Target, a SEL1-like repeat protein from Alphaproteobacteria: MGCVDKELEAFVFERLSAARQGQKTALYDLGLLYSAGQGVEKNNIEAYKFFNLAARRGLKRAKVDLHDVSKIMKGTEIKEAKQKCKDWLHL

Starting binder, a nanobody numbered sequentially along its chain: QVQLVESGGGSVQAGGSLRLSCAASGYTFRIKVMGWFRQAPGKEREGVAALMISMGFPYYADSVKGRFTVSLDNAKNTVYLQMNSLKPEDTALYYCAAAVYLTSLPLSPSEYDYWGQGTQVTVSA

The site is mostly helical. Target Leu8, Phe11, Tyr28, Leu32, Leu33 and Ala36 offer hydrophobic surface, Glu7, Asp29, Asp65 and Asp68 supply negative charge, and Gln38 lies in a loop. The binder approaches with all three CDR loops: Arg30 and Lys32 of CDR1 pair with target aspartates, while CDR2 and CDR3 provide packing and hydrogen bonds. All structures and binding effects described here come from computation, not experiment.

## Design 1: Met55Tyr + Leu102Phe

Binder Met55 in CDR2 packs against target Phe11, Asp29, Leu32 and Leu33, and binder Leu102 in CDR3 against Leu32 and Ala36. With both made aromatic, predicted binding is much weaker, and no reliable pose emerges. Rigid rings may crowd the surface around target Leu32, though either change could be responsible.

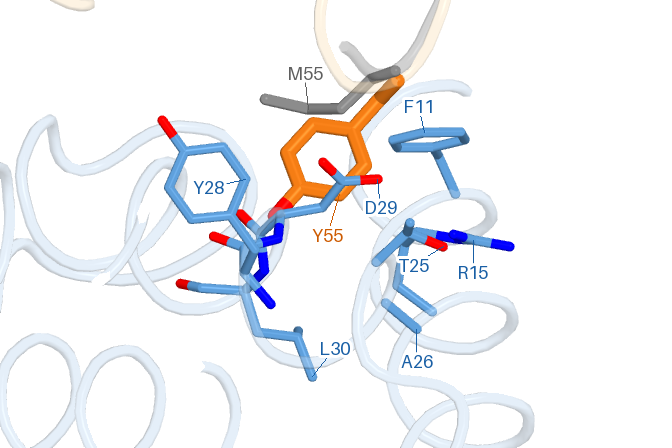
Met55Tyr overlaid on the earlier pose near target Phe11, Tyr28 and Asp29, with the old side chain gray, the new one orange and target residues blue. These views use one predicted model apiece and draw its polar contacts as dashes; the discussion ignores those that don't recur across predictions.

## Design 2: Phe57Lys + Leu105Glu

Binder Phe57 in CDR2 lies against target Glu7, Leu8 and Phe11, while Leu105 in CDR3 only grazes target Gln38. Introducing the two charges is predicted to be severely damaging. The binder cannot be placed with confidence. Lysine could in principle pair with Glu7, but probably replaces the ring's hydrophobic packing poorly; the glutamate may also contribute.

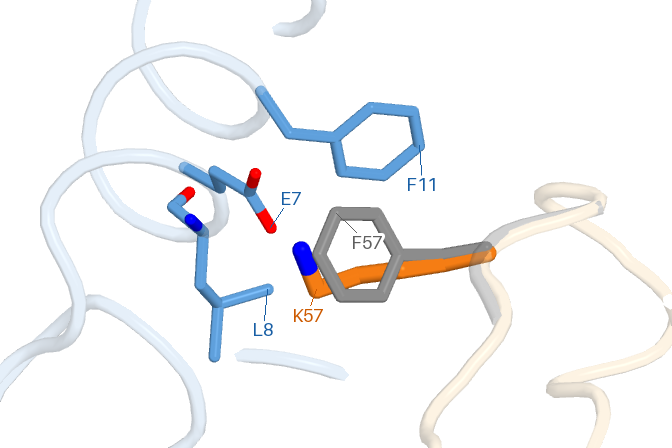
Phe57Lys overlaid on the earlier pose, beside target Glu7, Leu8 and Phe11.

## Design 3: Leu102Arg + Thr103Val

In CDR3, Leu102 covers target Leu32 and Ala36, and the backbone of Thr103 hydrogen-bonds to target Gln38. This design scores far below the starting binder and has no dependable pose. Valine retains the backbone groups, so a charge pressed onto nonpolar surface is the likelier cause.

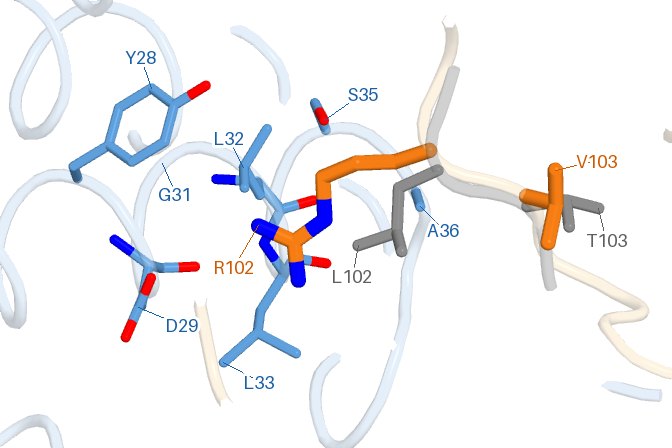
Leu102Arg + Thr103Val overlaid on the earlier pose, near target Leu32, Ser35 and Ala36.

## Design 4: Phe57Trp + Pro106Leu

Binder Phe57 contacts target Glu7, Leu8 and Phe11, whereas Pro106 in CDR3 merely brushes Gln38. Predicted binding is improved, and both changes are carried forward in the best design so far. Trp57 meets the same three residues, and Leu106 remains peripheral. The broader indole ring plausibly covers the patch more fully, although replacing proline could also relax CDR3.

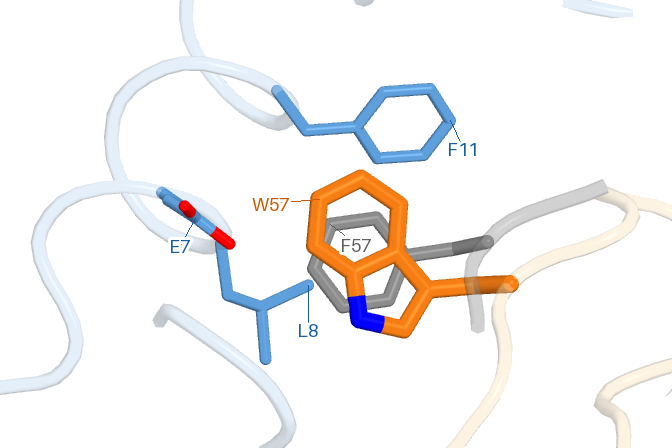
Phe57Trp with target Glu7, Leu8 and Phe11.

## Design 5: Phe29Leu + Leu102Asn

Binder Phe29 in CDR1 makes marginal contact with target Val64, and Leu102 rests on Leu32 and Ala36. Relative to design 4, the pair is predicted to destabilize the complex greatly. No trustworthy pose is found. Asparagine's polar amide seems a poor substitute for leucine on this nonpolar surface.

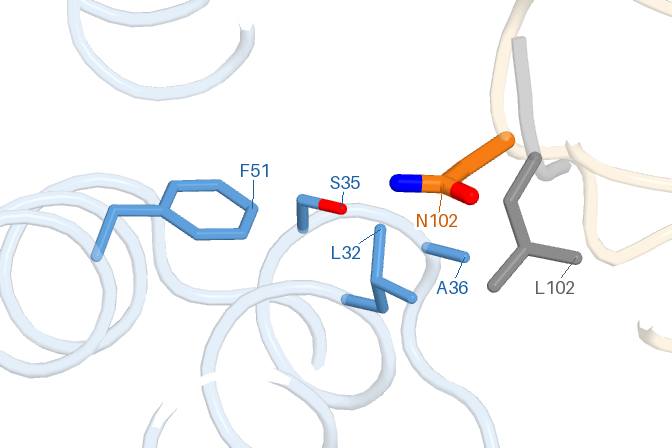
Leu102Asn overlaid on the earlier pose, near target Leu32, Ser35, Ala36 and Phe51.

## Design 6: Phe29Leu + Leu102Val

The same binder residues change: Phe29, at the edge of target Val64, and Leu102, on Leu32 and Ala36. Predicted binding is weaker than for design 4. Leu29 has no persistent target contact, and Val102 reaches Ala36 but not Leu32. Designs 5 and 6 differ only at position 102, so the milder loss here favors valine over asparagine, probably because it is hydrophobic, even if too short.

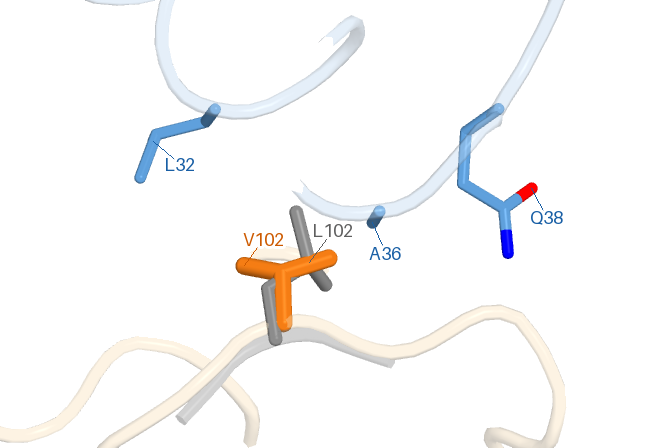
Leu102Val with target Leu32, Ala36 and Gln38.

## Design 7: Phe29Ile

Binder Phe29, which just reaches target Val64, is changed alone. The result scores below design 4. Ile29 packs against target Lys60, Arg61 and Val64, so the contacts do not explain the loss. The phenyl ring may instead help shape CDR1.

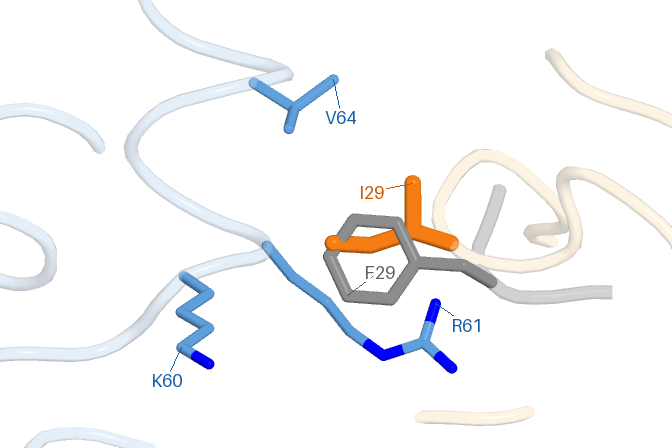
Phe29Ile with target Lys60, Arg61 and Val64.

## Design 8: Ser104Asp + Leu106Tyr

In CDR3 of the best design so far, Ser104 lightly touches target Ala36 and Gln38, and Leu106 skims Gln38. Predicted binding is sharply reduced, and the pose becomes uncertain. Aspartate could be repelled by the acidic site or nearby backbone carbonyls, or tyrosine could displace the loop.

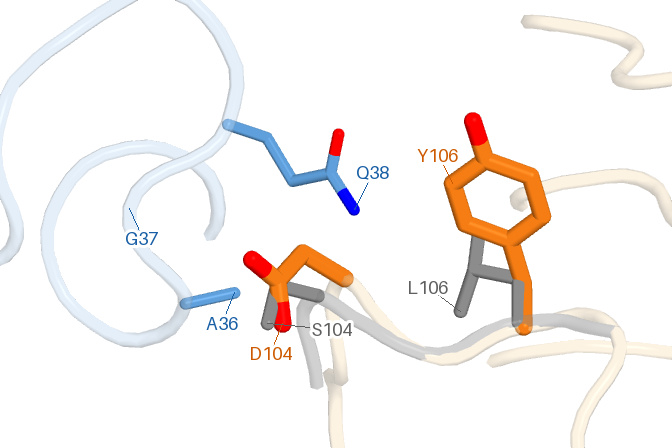
Ser104Asp + Leu106Tyr overlaid on the earlier pose, near target Ala36, Gly37 and Gln38.

## Design 9: Thr103Leu

Binder Thr103 hydrogen-bonds to target Gln38 through its backbone. Leucine is predicted to be tolerated, scoring about level with design 4, and is not retained. The bond survives, as expected for a main-chain interaction. Binder Ser104 gains hydrogen bonds to Gln38 and the Ala36 backbone, without evident benefit.

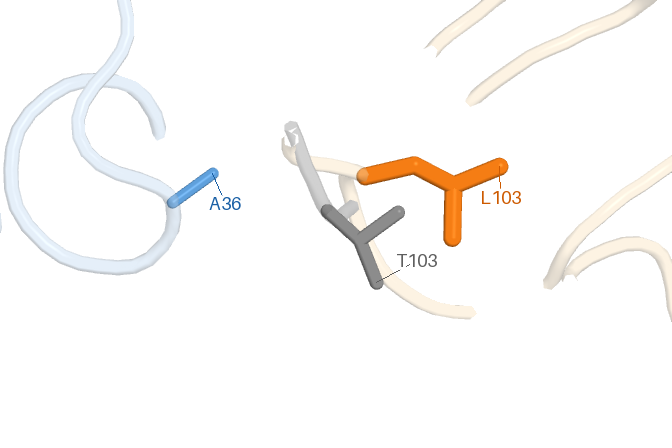
Thr103Leu beside target Ala36.

## Design 10: Arg30Lys + Tyr101Asn

Binder Arg30 in CDR1 forms a salt bridge with target Asp68, which Tyr101 in CDR3 also brushes. Together the changes are predicted to destabilize the complex relative to design 4. Neither new residue keeps a stable target contact. Releasing Asp68 probably costs more than is gained from new packing between binder Tyr59 and target Val4.

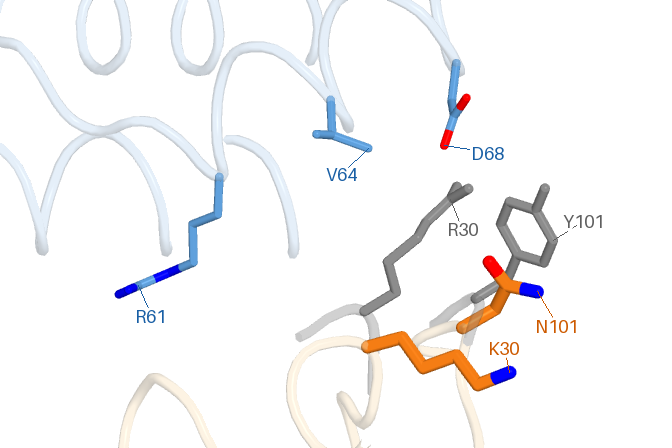
Arg30Lys + Tyr101Asn with target Arg61, Val64 and Asp68.

## Design 11: Gly56Arg

Binder Gly56 in CDR2 has no consistent contact with the target. Arginine here is predicted to be advantageous, and this becomes the best design so far. Arg56 makes no lasting contact either, but binder Tyr101 now packs on target Asp68, and the Ser104 backbone bonds to Gln38. The benefit appears indirect, perhaps through loop conformation or long-range attraction to the acidic site.

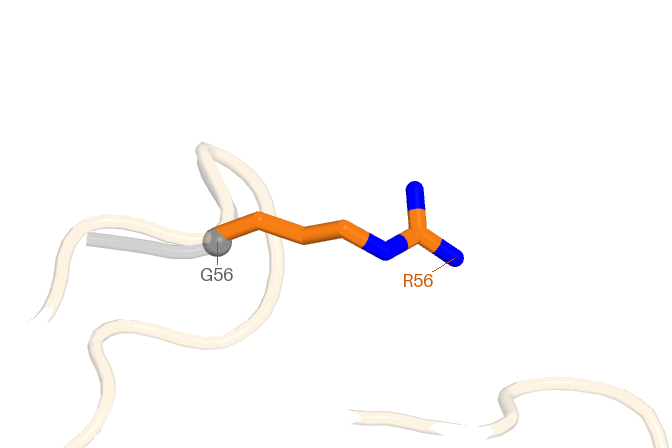
Gly56Arg, with no target residue near enough to be drawn.

## Design 12: Phe29Ile

With Arg56 in place, binder Phe29 still only grazes target Val64. Exchanging it for isoleucine gives weaker predicted binding than design 11. Ile29 packs on target Lys60 and Arg61 and makes a backbone hydrogen bond to Arg61, but the Tyr101 and Ser104 contacts just gained disappear. Local gains may come at the expense of CDR3 placement.

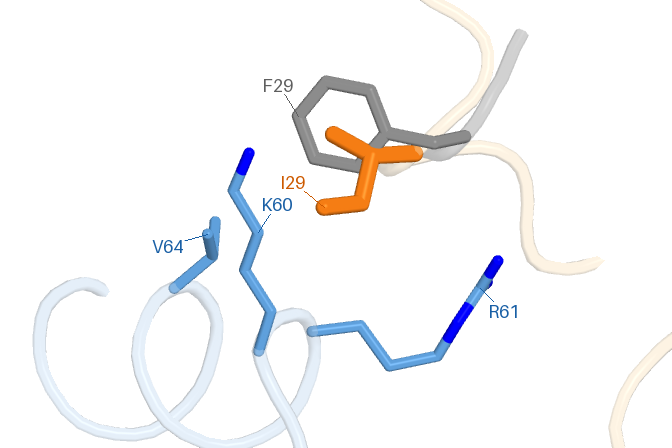
Phe29Ile beside target Lys60, Arg61 and Val64.

## Design 13: Val100Arg + Leu102Met

In CDR3, Val100 makes no regular target contact, while Leu102 sits on target Leu32 and Ala36. Predicted binding is stronger than for design 11, and both changes join the best design so far. Met102 keeps both contacts, and Arg100 forms no stable ones. Binder Phe29 now packs on target Arg61, while the Ser104 backbone bond to Gln38 is lost. Flexible methionine may fit more closely, or the added positive charge may help; their contributions cannot be separated.

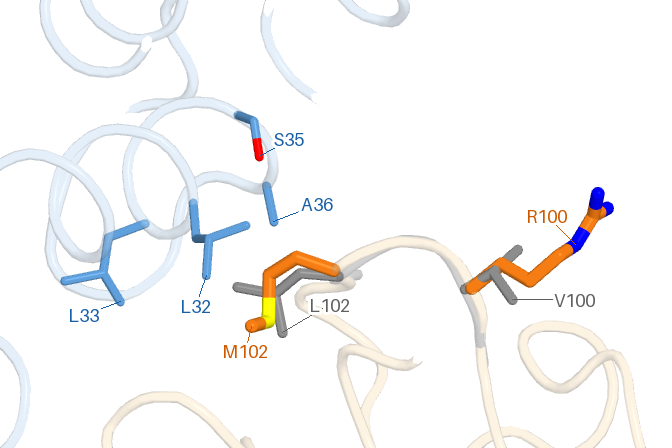
Val100Arg + Leu102Met with target Leu32, Leu33, Ser35 and Ala36.

## Design 14: Tyr59Ser

Binder Tyr59 in CDR2 initially hydrogen-bonded to target Gln38, but has no persistent contact in design 13. With serine, predicted binding is essentially unchanged, and tyrosine is kept. Ser59 is likewise disengaged, suggesting that this position now contributes little.

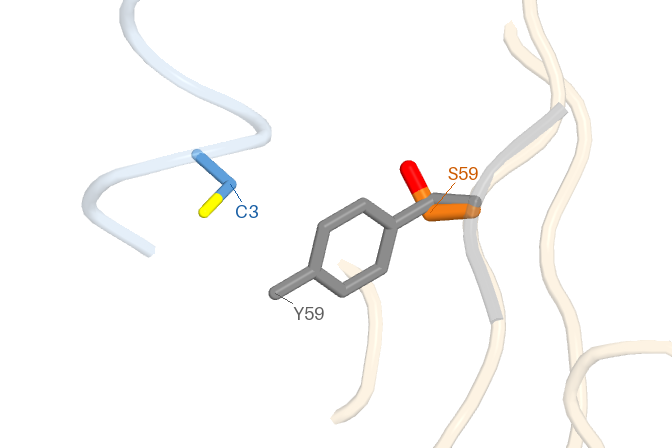
Tyr59Ser near target Cys3.

## Design 15: Arg30Lys

Binder Arg30 now packs on target Val64 as well as pairing with Asp68. Lysine is predicted to be tolerated, with no clear gain over design 13, so arginine stays. Lys30 preserves both interactions, suggesting that either long cation can serve. This points toward Tyr101Asn as the liability in design 10, although the backgrounds differ.

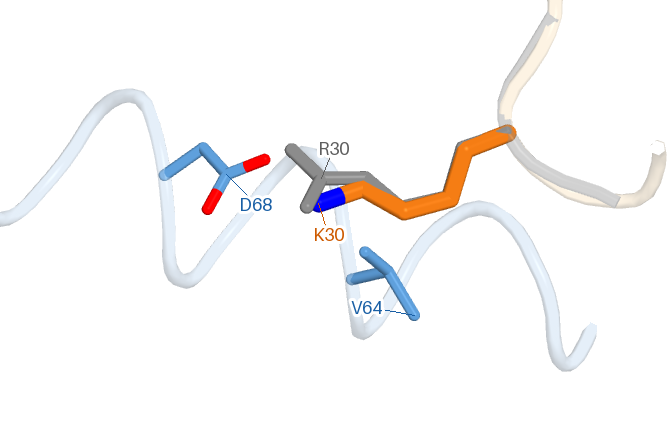
Arg30Lys with target Val64 and Asp68.

## Design 16: Thr103Trp + Leu105Phe

The backbone of binder Thr103 bonds to target Gln38, and Leu105 has no sustained target contact. The doubly aromatic design scores below design 13. Trp103 keeps the bond, Ser104 regains its own to Gln38, and Phe105 stays off the target. These contacts leave the loss unexplained, though bulky rings might strain CDR3.

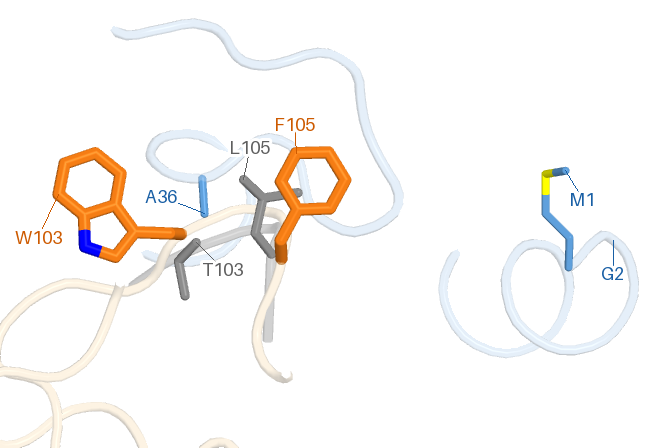
Thr103Trp + Leu105Phe near target Met1, Gly2 and Ala36.

## Final design and what the target favors

Design 13 is the best overall, with a confidently modelled interface and much stronger predicted binding than the start. It carries Gly56Arg + Phe57Trp + Val100Arg + Leu102Met + Pro106Leu.

Final sequence: QVQLVESGGGSVQAGGSLRLSCAASGYTFRIKVMGWFRQAPGKEREGVAALMISMRWPYYADSVKGRFTVSLDNAKNTVYLQMNSLKPEDTALYYCAAARYMTSLLLSPSEYDYWGQGTQVTVSA

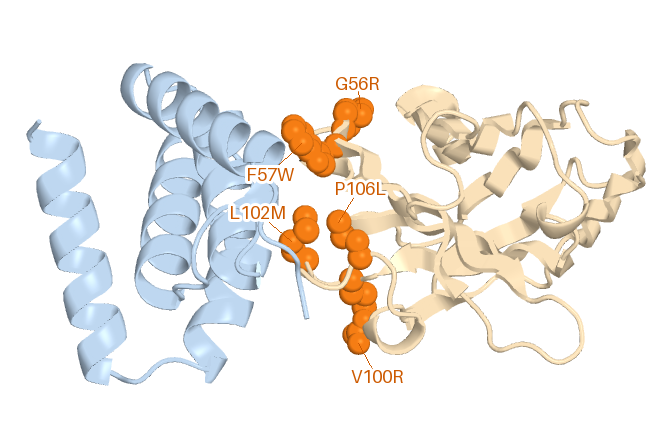
The final complex, with the target pale blue, the binder pale orange and the changed side chains as orange spheres.

The predictions favor a hydrophobic center: methionine at binder position 55 against target Phe11, Leu32 and Leu33, a large aromatic at 57 over Leu8 and Phe11, and methionine or leucine at 102, spanning Leu32 and Ala36. Around it, the modelled interface pairs binder Lys32 with target Asp65, arginine or lysine at 30 with Asp68, and Ser54 with Asp29. Binder Tyr101 packs on Asp68, and position 103 bonds to Gln38 through its backbone, accepting threonine or leucine. Phenylalanine is preferred at 29, and arginine helps at 56 without a direct contact.

The predictions argue against aliphatic replacements at 29 and, from paired changes only, against charge at 57, charged, polar or short side chains at 102, aromatics at both 55 and 102, and added acids or bulky rings at 103–106. Extra contacts alone do not ensure stronger predicted binding.